# Mutations in a nanobody directed at a *Shimia* DUF1127 protein

The starting design was a 115-residue nanobody modelled against a DUF1127 domain-containing protein from an unclassified *Shimia*. All structures and effects described here were predicted by computation, not measured.

Target sequence: MAYAANSAPVAAPKASGFSAFIANLAERLRQYRVYRETYNELSALSDRELNDLGLSRSMIRRLAIEASQDA

Starting nanobody: QVQLVESGGALVQPGGSLRLSCAASGFTISYRVARWYRQAPGKEREWVAGMIPGGSRISYEDSVKGRFTISRDDARNTVYLQMNSLKPEDTAVYYCNVLRGGQYWGQGTQVTVSS

Predicted complex (target, then binder):
Amino acid sequence: MAYAANSAPVAAPKASGFSAFIANLAERLRQYRVYRETYNELSALSDRELNDLGLSRSMIRRLAIEASQDA
Amino acid sequence: QVQLVESGGALVQPGGSLRLSCAASGFTISYRVARWYRQAPGKEREWVAGMIPGGSRISYEDSVKGRFTISRDDARNTVYLQMNSLKPEDTAVYYCNVLRGGQYWGQGTQVTVSS
């Protein structure tokens, strides 16, 4: 019979599983914030400012996605 | 409060080197667009170098390519401009610029290249 053993080991993995779920959700929200901010900031630049950086407006979405994944 | 502080400007001889620093406080620069500008007396402020988050896209104004290097240290929340092979025409006040829901500017640091 494993009545005493059933309670102790399950608590740590369960707490870790729920904490990992919350951490994953928080990370996705952080990535979305980085994406949105980067997209908006690059979109507000003039064409000259984008050209200085070697960018075109067609690149902004991809760059914002990349920033969200690297940040 | 959000603040950018440039440092490292000095008087140097032609051919010399300087490293400028732009320390950010009140926000994290790690995924921001960072740029260096300069303004010589009687001239308009001009773009020098820039970097964007993600990947390795870095760009330079033609006259400084191969001599200047922009970099970022996220742990120190600081952007750098390494300036080598300095010329008298590089004399200017150098400004750091960071995009964060708008543009933020430092106060500038004076670089003078004179024999």
């Amino acid at each position: 019979m494993a009545y005493a053993a059933n309670s102790a080991p399950v608590a740590a993995p369960k707490a870790s599983g729920f904490s990992a779920f919350i951490a994953n959700l928080a990370e996705r929200l952080r990535q979305y914030r980085v994406y949105r901010e980067t997209y908006n900031e690059l979109s507000a630049l003039s064409d000259r400012e984008l050209n200085d950086l070697g960018l075109s407006r067609s690149m902004i979405r991809r760059l914002a996605i990349e920033a969200s994944q690297d940040a | 409060q959000v603040q950018l502080v440039e440092s490292g400007g000095a008087l140097v001889q032609p051919g010399g080197s300087l490293r400028l620093s732009c320390a950010a406080s009140g926000f994290t620069i790690s995924y921001r667009v960072a740029r260096w500008y300069r303004q010589a007396p009687g001239k308009e402020r001009e773009w020098v170098a820039g970097m964007i988050p993600g990947g390795s896209r870095i760009s330079y104004e033609d006259s400084v390519k191969g001599r200047f290097t922009i970099s970022r240290d996220d742990a120190r929340n600081t952007v750098y401009l390494q300036m080598n092979s300095l010329k008298p025409e590089d004399t200017a006040v150098y400004y750091c610029n960071v995009l964060r829901g708008g543009q933020y500017w430092g106060q500038g640091t004076q670089v003078t290249v004179s024999s």

Residues are numbered sequentially along each chain, without an antibody numbering scheme. The nanobody lay across a largely helical surface bearing acidic and aliphatic side chains. In CDR1, Tyr31 hydrogen-bonded to target Glu37, Arg32 formed salt bridges with target Glu37 and Glu41, and Arg35 paired with target Glu49. In CDR2, Ile52 rested against target Leu53, Leu55 and Leu63, while framework Trp47 met target Asp52. In CDR3, Leu99 lay against target Glu41 and Leu45. Each step mutated the best design so far, called the template.

## 1. Gly55Asp

Benchmarked against the template, the Gly55Asp variant ranked lower for predicted binding and was set aside. The backbone of Gly55 had hydrogen-bonded to target Asp70, whereas the variant could not be placed reliably. A carboxylate near Asp70 may have been unfavourable in this background, although no dependable contacts were available to show it.

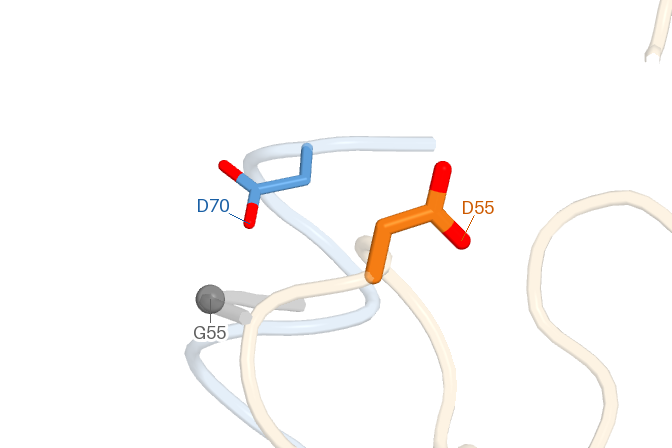
Gly55Asp near target Asp70, with the variant laid onto the earlier pose (old side chain gray, new one orange, target residues blue). Only one of the repeated predictions is pictured each time, with dashes for its possible hydrogen bonds; a bond that most other predictions lack is treated as absent in the text.

## 2. Ile58Thr

After Ile58Thr, the binder was predicted to bind more tightly, and this variant became the template. Neither isoleucine nor the more polar threonine at this CDR2 position touched the target consistently, so the contacts did not explain the gain.

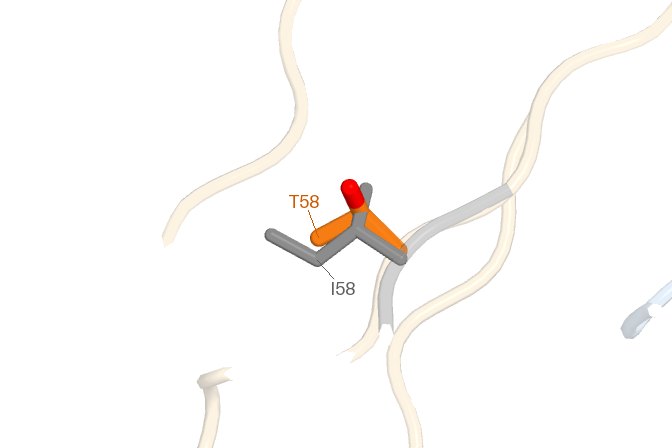
Ile58Thr, with no target residue close enough to be drawn.

## 3. Ser30Arg

When Ser30Arg was introduced, predicted binding was greatly weakened, and the template was retained. Neither residue at this CDR1 position made lasting contact. Elsewhere, Ser59 gained a hydrogen bond to the backbone of target Leu53, but Tyr31 lost its bond to target Glu37 and Ile52 left target Leu53 and Leu55, suggesting an indirect disturbance of the fit.

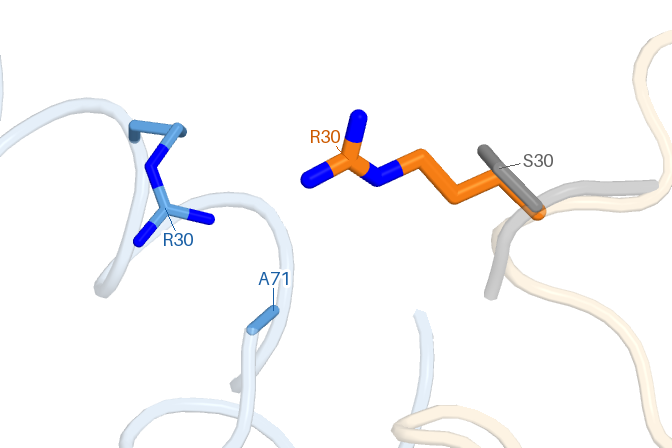
Ser30Arg with target Arg30 and Ala71, the old binder laid onto the new pose.

## 4. Tyr31His, Ile52Val and Gly55Asp

Carrying Tyr31His, Ile52Val and Gly55Asp, the binder was expected to bind less readily, and the set was dropped. His31 preserved the contacts with target Val34 and Glu37 but did not reach Ala71. The shorter Val52 kept target Leu53 and Leu55 but lost Leu63. Asp55 grazed target Asp70, where glycine had no stable contact in this template. No single mutation could be blamed.

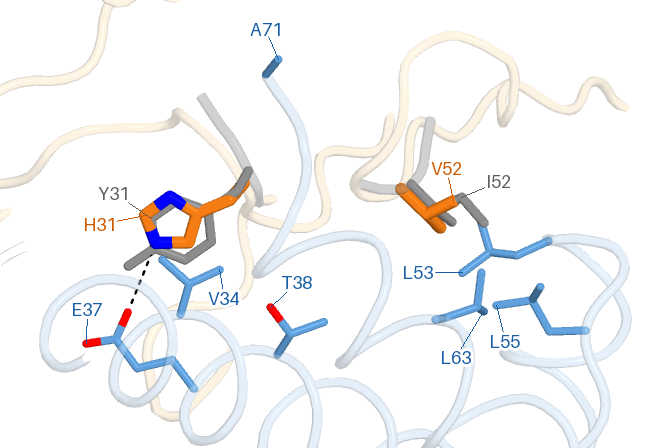
Tyr31His and Ile52Val with target Val34, Glu37, Leu53, Leu55, Leu63 and Ala71.

## 5. Tyr31His, Arg100Tyr and Gln103Asn

Against the template, the variant with Tyr31His, Arg100Tyr and Gln103Asn ranked higher for predicted binding, and all three were carried forward. His31 again held target Val34 and Glu37 without reaching Ala71. In CDR3, Tyr100 only brushed target Glu41, as arginine had, and the shorter Asn103 gave up the hydrogen bond to target Glu49. These losses did not account for the improvement.

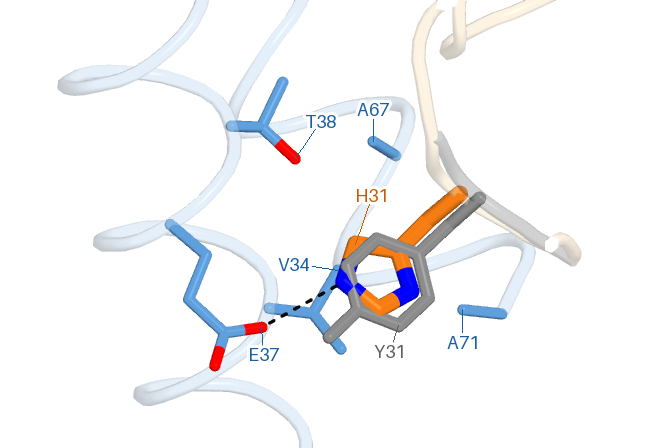
Tyr31His with target Val34, Glu37, Thr38, Ala67 and Ala71.

## 6. Leu99Phe

After Leu99Phe, the modelled binder bound far more loosely, so leucine stayed. The ring kept leucine's contacts with target Glu41 and Leu45 and added Ala44, while binder Val33 also reached target Leu45. However, the backbone of Gly101 lost its hydrogen bond to target Glu41. The bulkier, rigid side chain may have displaced CDR3.

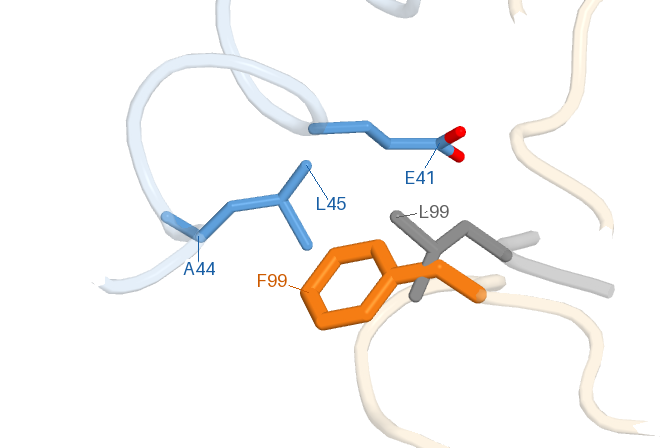
Leu99Phe with target Glu41, Ala44 and Leu45.

## 7. Ser30Arg, Gly54Lys and Arg57Trp

When Ser30Arg, Gly54Lys and Arg57Trp entered together, computed binding weakened, and none was kept. Arg30 now touched target Ala71, and Lys54 leaned on target Glu66, which glycine had only skimmed. Trp57 exchanged arginine's contact with target Leu63 for Leu55, Met59 and a hydrogen bond to the Leu53 backbone. Binder Pro53 left target Thr38, so the new contacts may have cost CDR2 some of its fit.

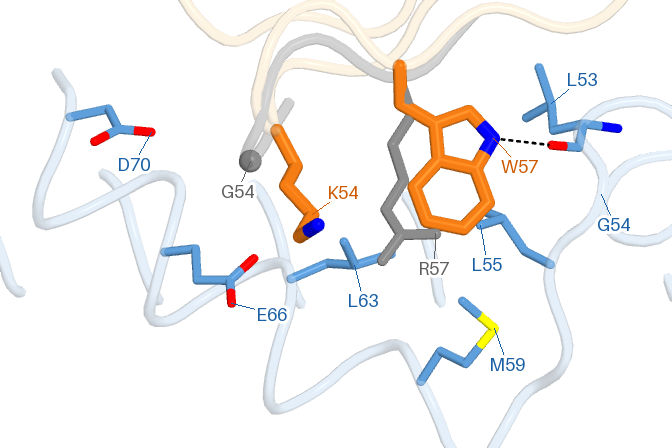
Arg57Trp and Gly54Lys with target Leu53, Leu55, Met59, Leu63 and Glu66.

## 8. Ser59Met, Leu99Trp and Tyr100Asn

With Ser59Met, Leu99Trp and Tyr100Asn, the binder was expected to bind much less readily, and the template stood. No trustworthy pose emerged. Methionine could not reproduce a serine side-chain hydrogen bond, and Ser59 had bonded to the backbone of target Asp52. Tryptophan was larger even than Phe99, making crowding near target Glu41 and Leu45 a plausible but unisolated cause.

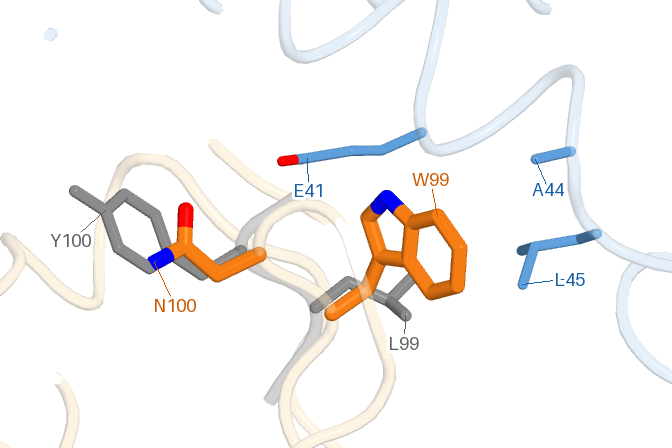
Leu99Trp and Tyr100Asn with target Glu41, Ala44 and Leu45, the variant laid onto the earlier pose.

## 9. Ala34Leu, Ile52Val and Gly55Asp

The variant combining Ala34Leu, Ile52Val and Gly55Asp ranked above the template for predicted binding and replaced it. Leu34, like alanine, made no steady contact. Val52 held target Leu53 and Leu55, though both it and Arg57 lost target Leu63, while Pro53 gained target Leu42. Asp55 surrendered glycine's backbone bond to target Asp70 and sat near the like-charged Glu66. Since Val52 and Asp55 had also featured in step 4, their effect may have depended on Leu34 or the intervening CDR3 mutations.

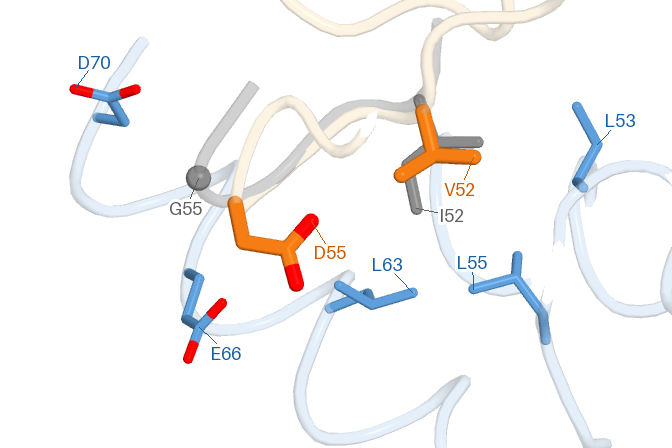
Ile52Val and Gly55Asp with target Leu53, Leu55, Leu63, Glu66 and Asp70.

## 10. His31Tyr

After the reversion His31Tyr, the binder was predicted to bind more loosely, and histidine remained. Tyrosine kept target Val34 and regained Ala71 but lacked the hydrogen bond to Glu37. Although tyrosine had made that bond in earlier templates, the smaller histidine apparently placed its donor better in this one.

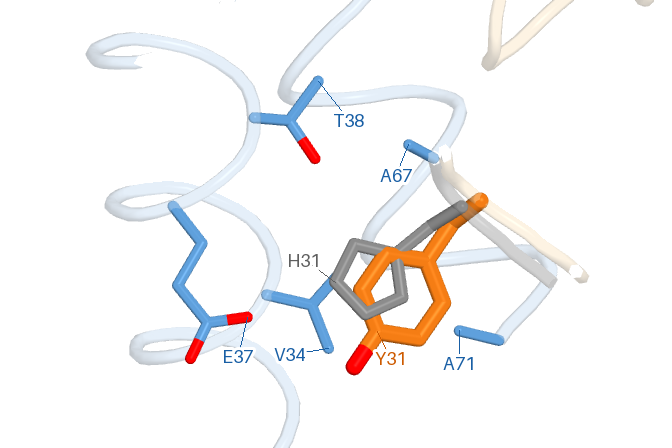
His31Tyr with target Val34, Glu37, Thr38, Ala67 and Ala71.

## 11. Gly54Met, Tyr100Pro and Gly101Lys

Introducing Gly54Met, Tyr100Pro and Gly101Lys weakened predicted binding sharply, and the set was discarded. Met54 settled against target Leu63 and Glu66, and Pro100 against target Glu37 and Glu41, replacing glancing contacts. Lys101 kept the backbone bond to target Glu41 and formed a salt bridge with Glu37. Meanwhile, His31 lost its bond to target Glu37, and Arg32 lost its salt bridges to target Glu37 and Glu41. The altered CDR3 may have competed with CDR1 for these glutamates.

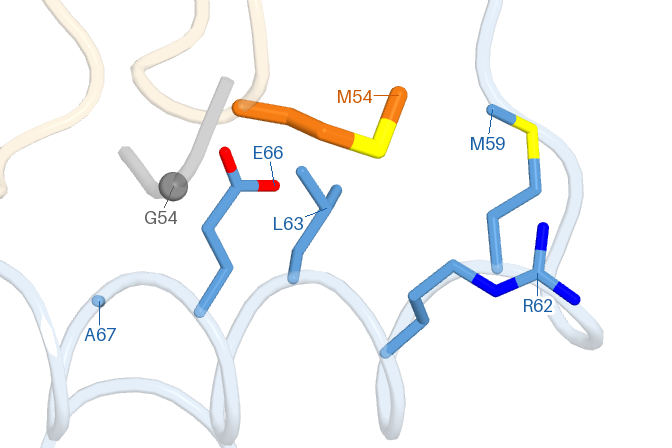
Gly54Met with target Met59, Arg62, Leu63, Glu66 and Ala67.

## 12. Ser56Gly

With Ser56Gly, the binder was expected to bind about as before, and the template was unchanged. Neither residue at this CDR2 position engaged the target steadily. The backbone of neighbouring Asp55 gained a hydrogen bond to target Glu66, without evident benefit.

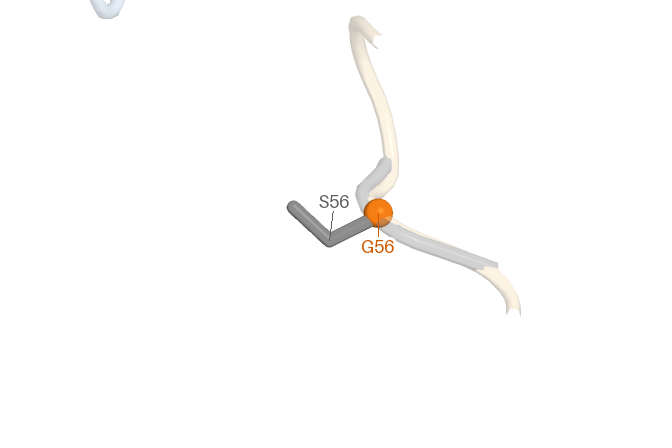
Ser56Gly, with no target residue near enough to be shown.

## 13. Asp55Arg, Arg57Lys and Leu99Asn

Compared with the template, the variant bearing Asp55Arg, Arg57Lys and Leu99Asn ranked far lower for predicted binding and was not pursued. Arg55 turned the like-charge encounter with target Glu66 into a salt bridge, and Lys57 remained peripheral, like arginine. The polar Asn99 only grazed target Glu41 and Leu45, while Val52, Pro53 and Ser59 lost contacts with target Leu55, Leu42 and Asp52, respectively. Lost packing probably outweighed the new charge pair.

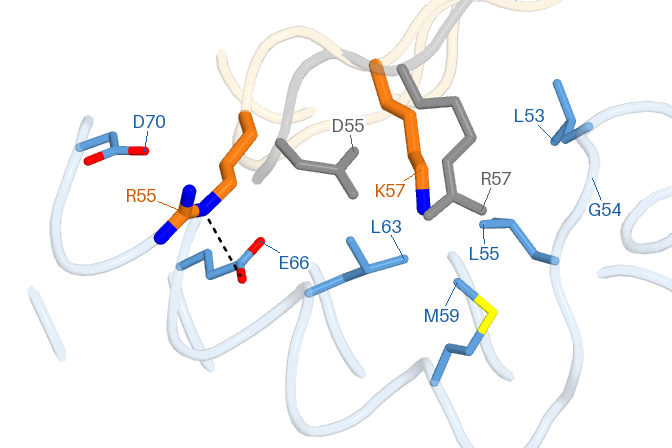
Asp55Arg and Arg57Lys with target Leu55, Met59, Leu63, Glu66 and Asp70.

## 14. Val33Gly, Val52Thr and Arg57Lys

After Val33Gly, Val52Thr and Arg57Lys, predicted binding was far looser, and the template was kept. The variant had no reliable pose. Val33 had rested on target Leu42, Val52 on target Leu53 and Leu55, and Arg57 had made only light contact. Removing one nonpolar side chain and giving another a hydroxyl plausibly suited these leucines poorly, though the effects were not separated.

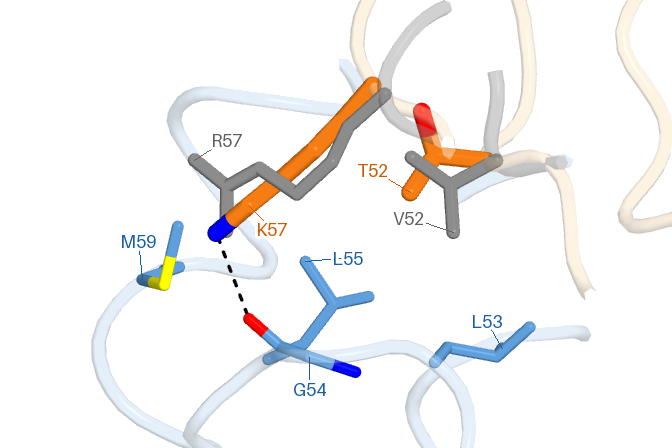
Val52Thr and Arg57Lys with target Leu53, Gly54, Leu55 and Met59.

## 15. Ser59Arg

When Ser59Arg was introduced, predicted binding improved, giving a new template. Serine had hydrogen-bonded to the backbone of target Asp52; arginine bonded to that of Leu53 and still lay against this residue. Trp47 also gained target Leu53, and Asp55 no longer sat close to target Glu66, although Pro53 lost target Leu42. A long side chain tipped with donors probably helped to enclose target Leu53.

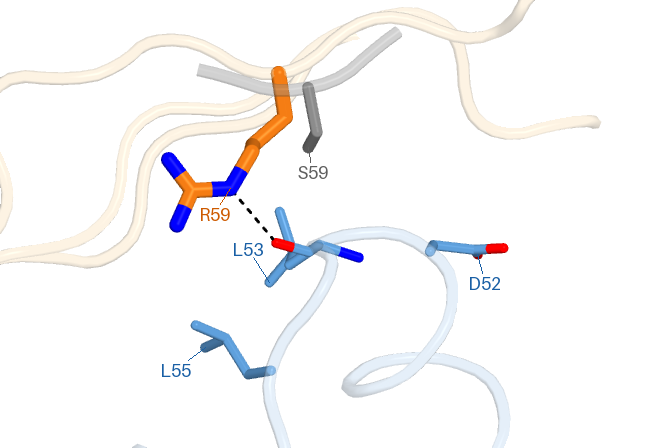
Ser59Arg with target Asp52, Leu53 and Leu55.

## 16. Asp55Asn

Carrying Asp55Asn, the binder was expected to bind less readily, so aspartate stayed. Asp55 had brushed target Leu63, and Asn55 brushed target Glu66. Such faint contacts did not explain the result, but it argued against simple charge repulsion as a general rule for this position.

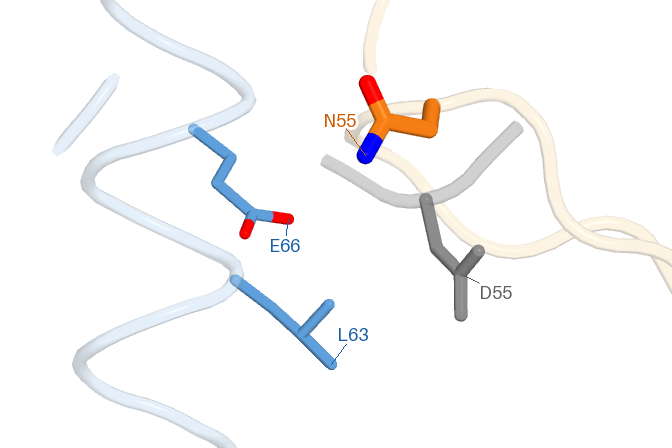
Asp55Asn with target Leu63 and Glu66.

## 17. Pro53Ser, Gly54Asn and Tyr100Arg

The variant with Pro53Ser, Gly54Asn and Tyr100Arg ranked far below the template for predicted binding and was set aside. Ser53 lost proline's contact with target Thr38, while positions 54 and 100 remained marginal. Arg57 reached target Leu63 and Arg59 met target Gly54, but target Leu53 lost its contact with Trp47 and its backbone bond to Arg59. Replacing the proline and glycine together may have reshaped the CDR2 turn.

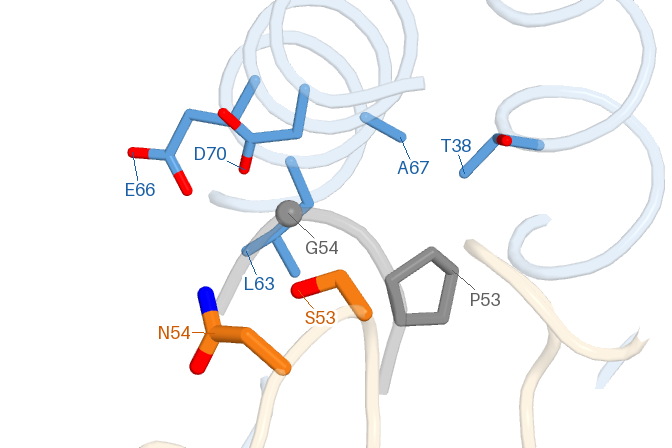
Pro53Ser and Gly54Asn with target Thr38, Leu63, Glu66, Ala67 and Asp70.

## 18. Leu99Met

After Leu99Met, the modelled binder bound much as before, and leucine was retained. Methionine made the same contacts with target Glu41 and Leu45, and Val33 picked up target Leu42. A flexible nonpolar side chain of similar size appeared to fit where phenylalanine had not.

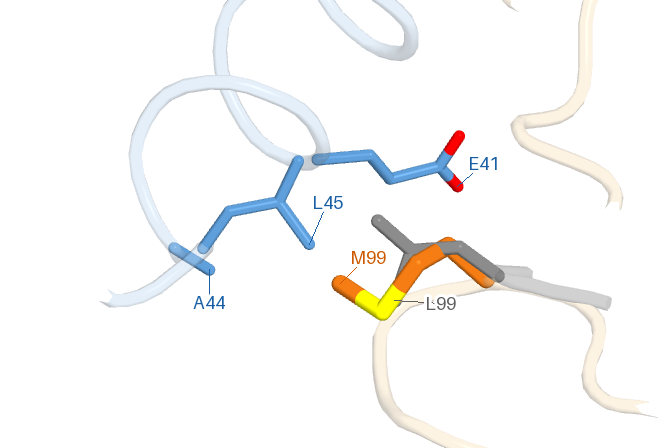
Leu99Met with target Glu41, Ala44 and Leu45.

## The final design and the target's preferences

The best design came from step 15 and carried Tyr31His, Ala34Leu, Ile52Val, Gly55Asp, Ile58Thr, Ser59Arg, Arg100Tyr and Gln103Asn. It ranked far above the start for predicted binding, with a confidently modelled interface.

Final nanobody: QVQLVESGGALVQPGGSLRLSCAASGFTISHRVLRWYRQAPGKEREWVAGMVPGDSRTRYEDSVKGRFTISRDDARNTVYLQMNSLKPEDTAVYYCNVLYGGNYWGQGTQVTVSS

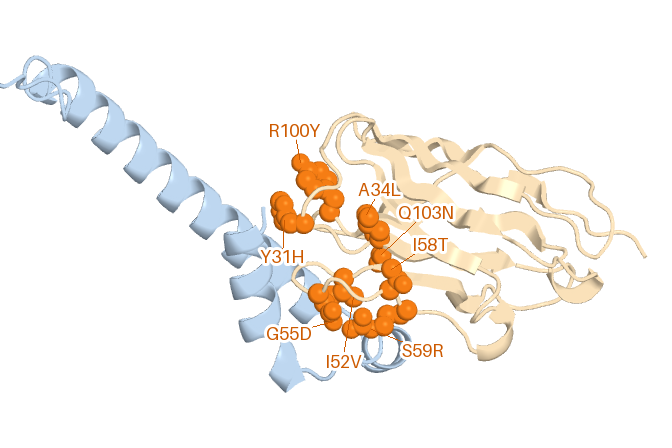
The final complex, with the target pale blue, the binder pale orange and side chains differing from the start as orange spheres.

On the target's acidic helical surface, the predictions favoured donors and positive charges: His31 at target Glu37, Arg32 bridging target Glu37 and Glu41, Arg35 at target Glu49, and the Gly101 backbone at target Glu41. Around target Leu53 and Leu55, they favoured nonpolar packing from Trp47 and an aliphatic residue at position 52, with Arg59 bonding to the target backbone and Pro53 resting on target Thr38. Position 99 was best served by leucine or methionine against target Leu45. Thr58 and Asp55 were preferred in their templates for reasons the contacts did not reveal.

The predictions disfavoured an aromatic ring at position 99 and arginine at position 30. Less certainly, because they were tried only in combination, they disfavoured side chains at Gly54 and small or polar replacements at positions 33, 52, 53 and 99. Above all, they argued against adding contacts at the expense of the established hold on the target's glutamates and leucines.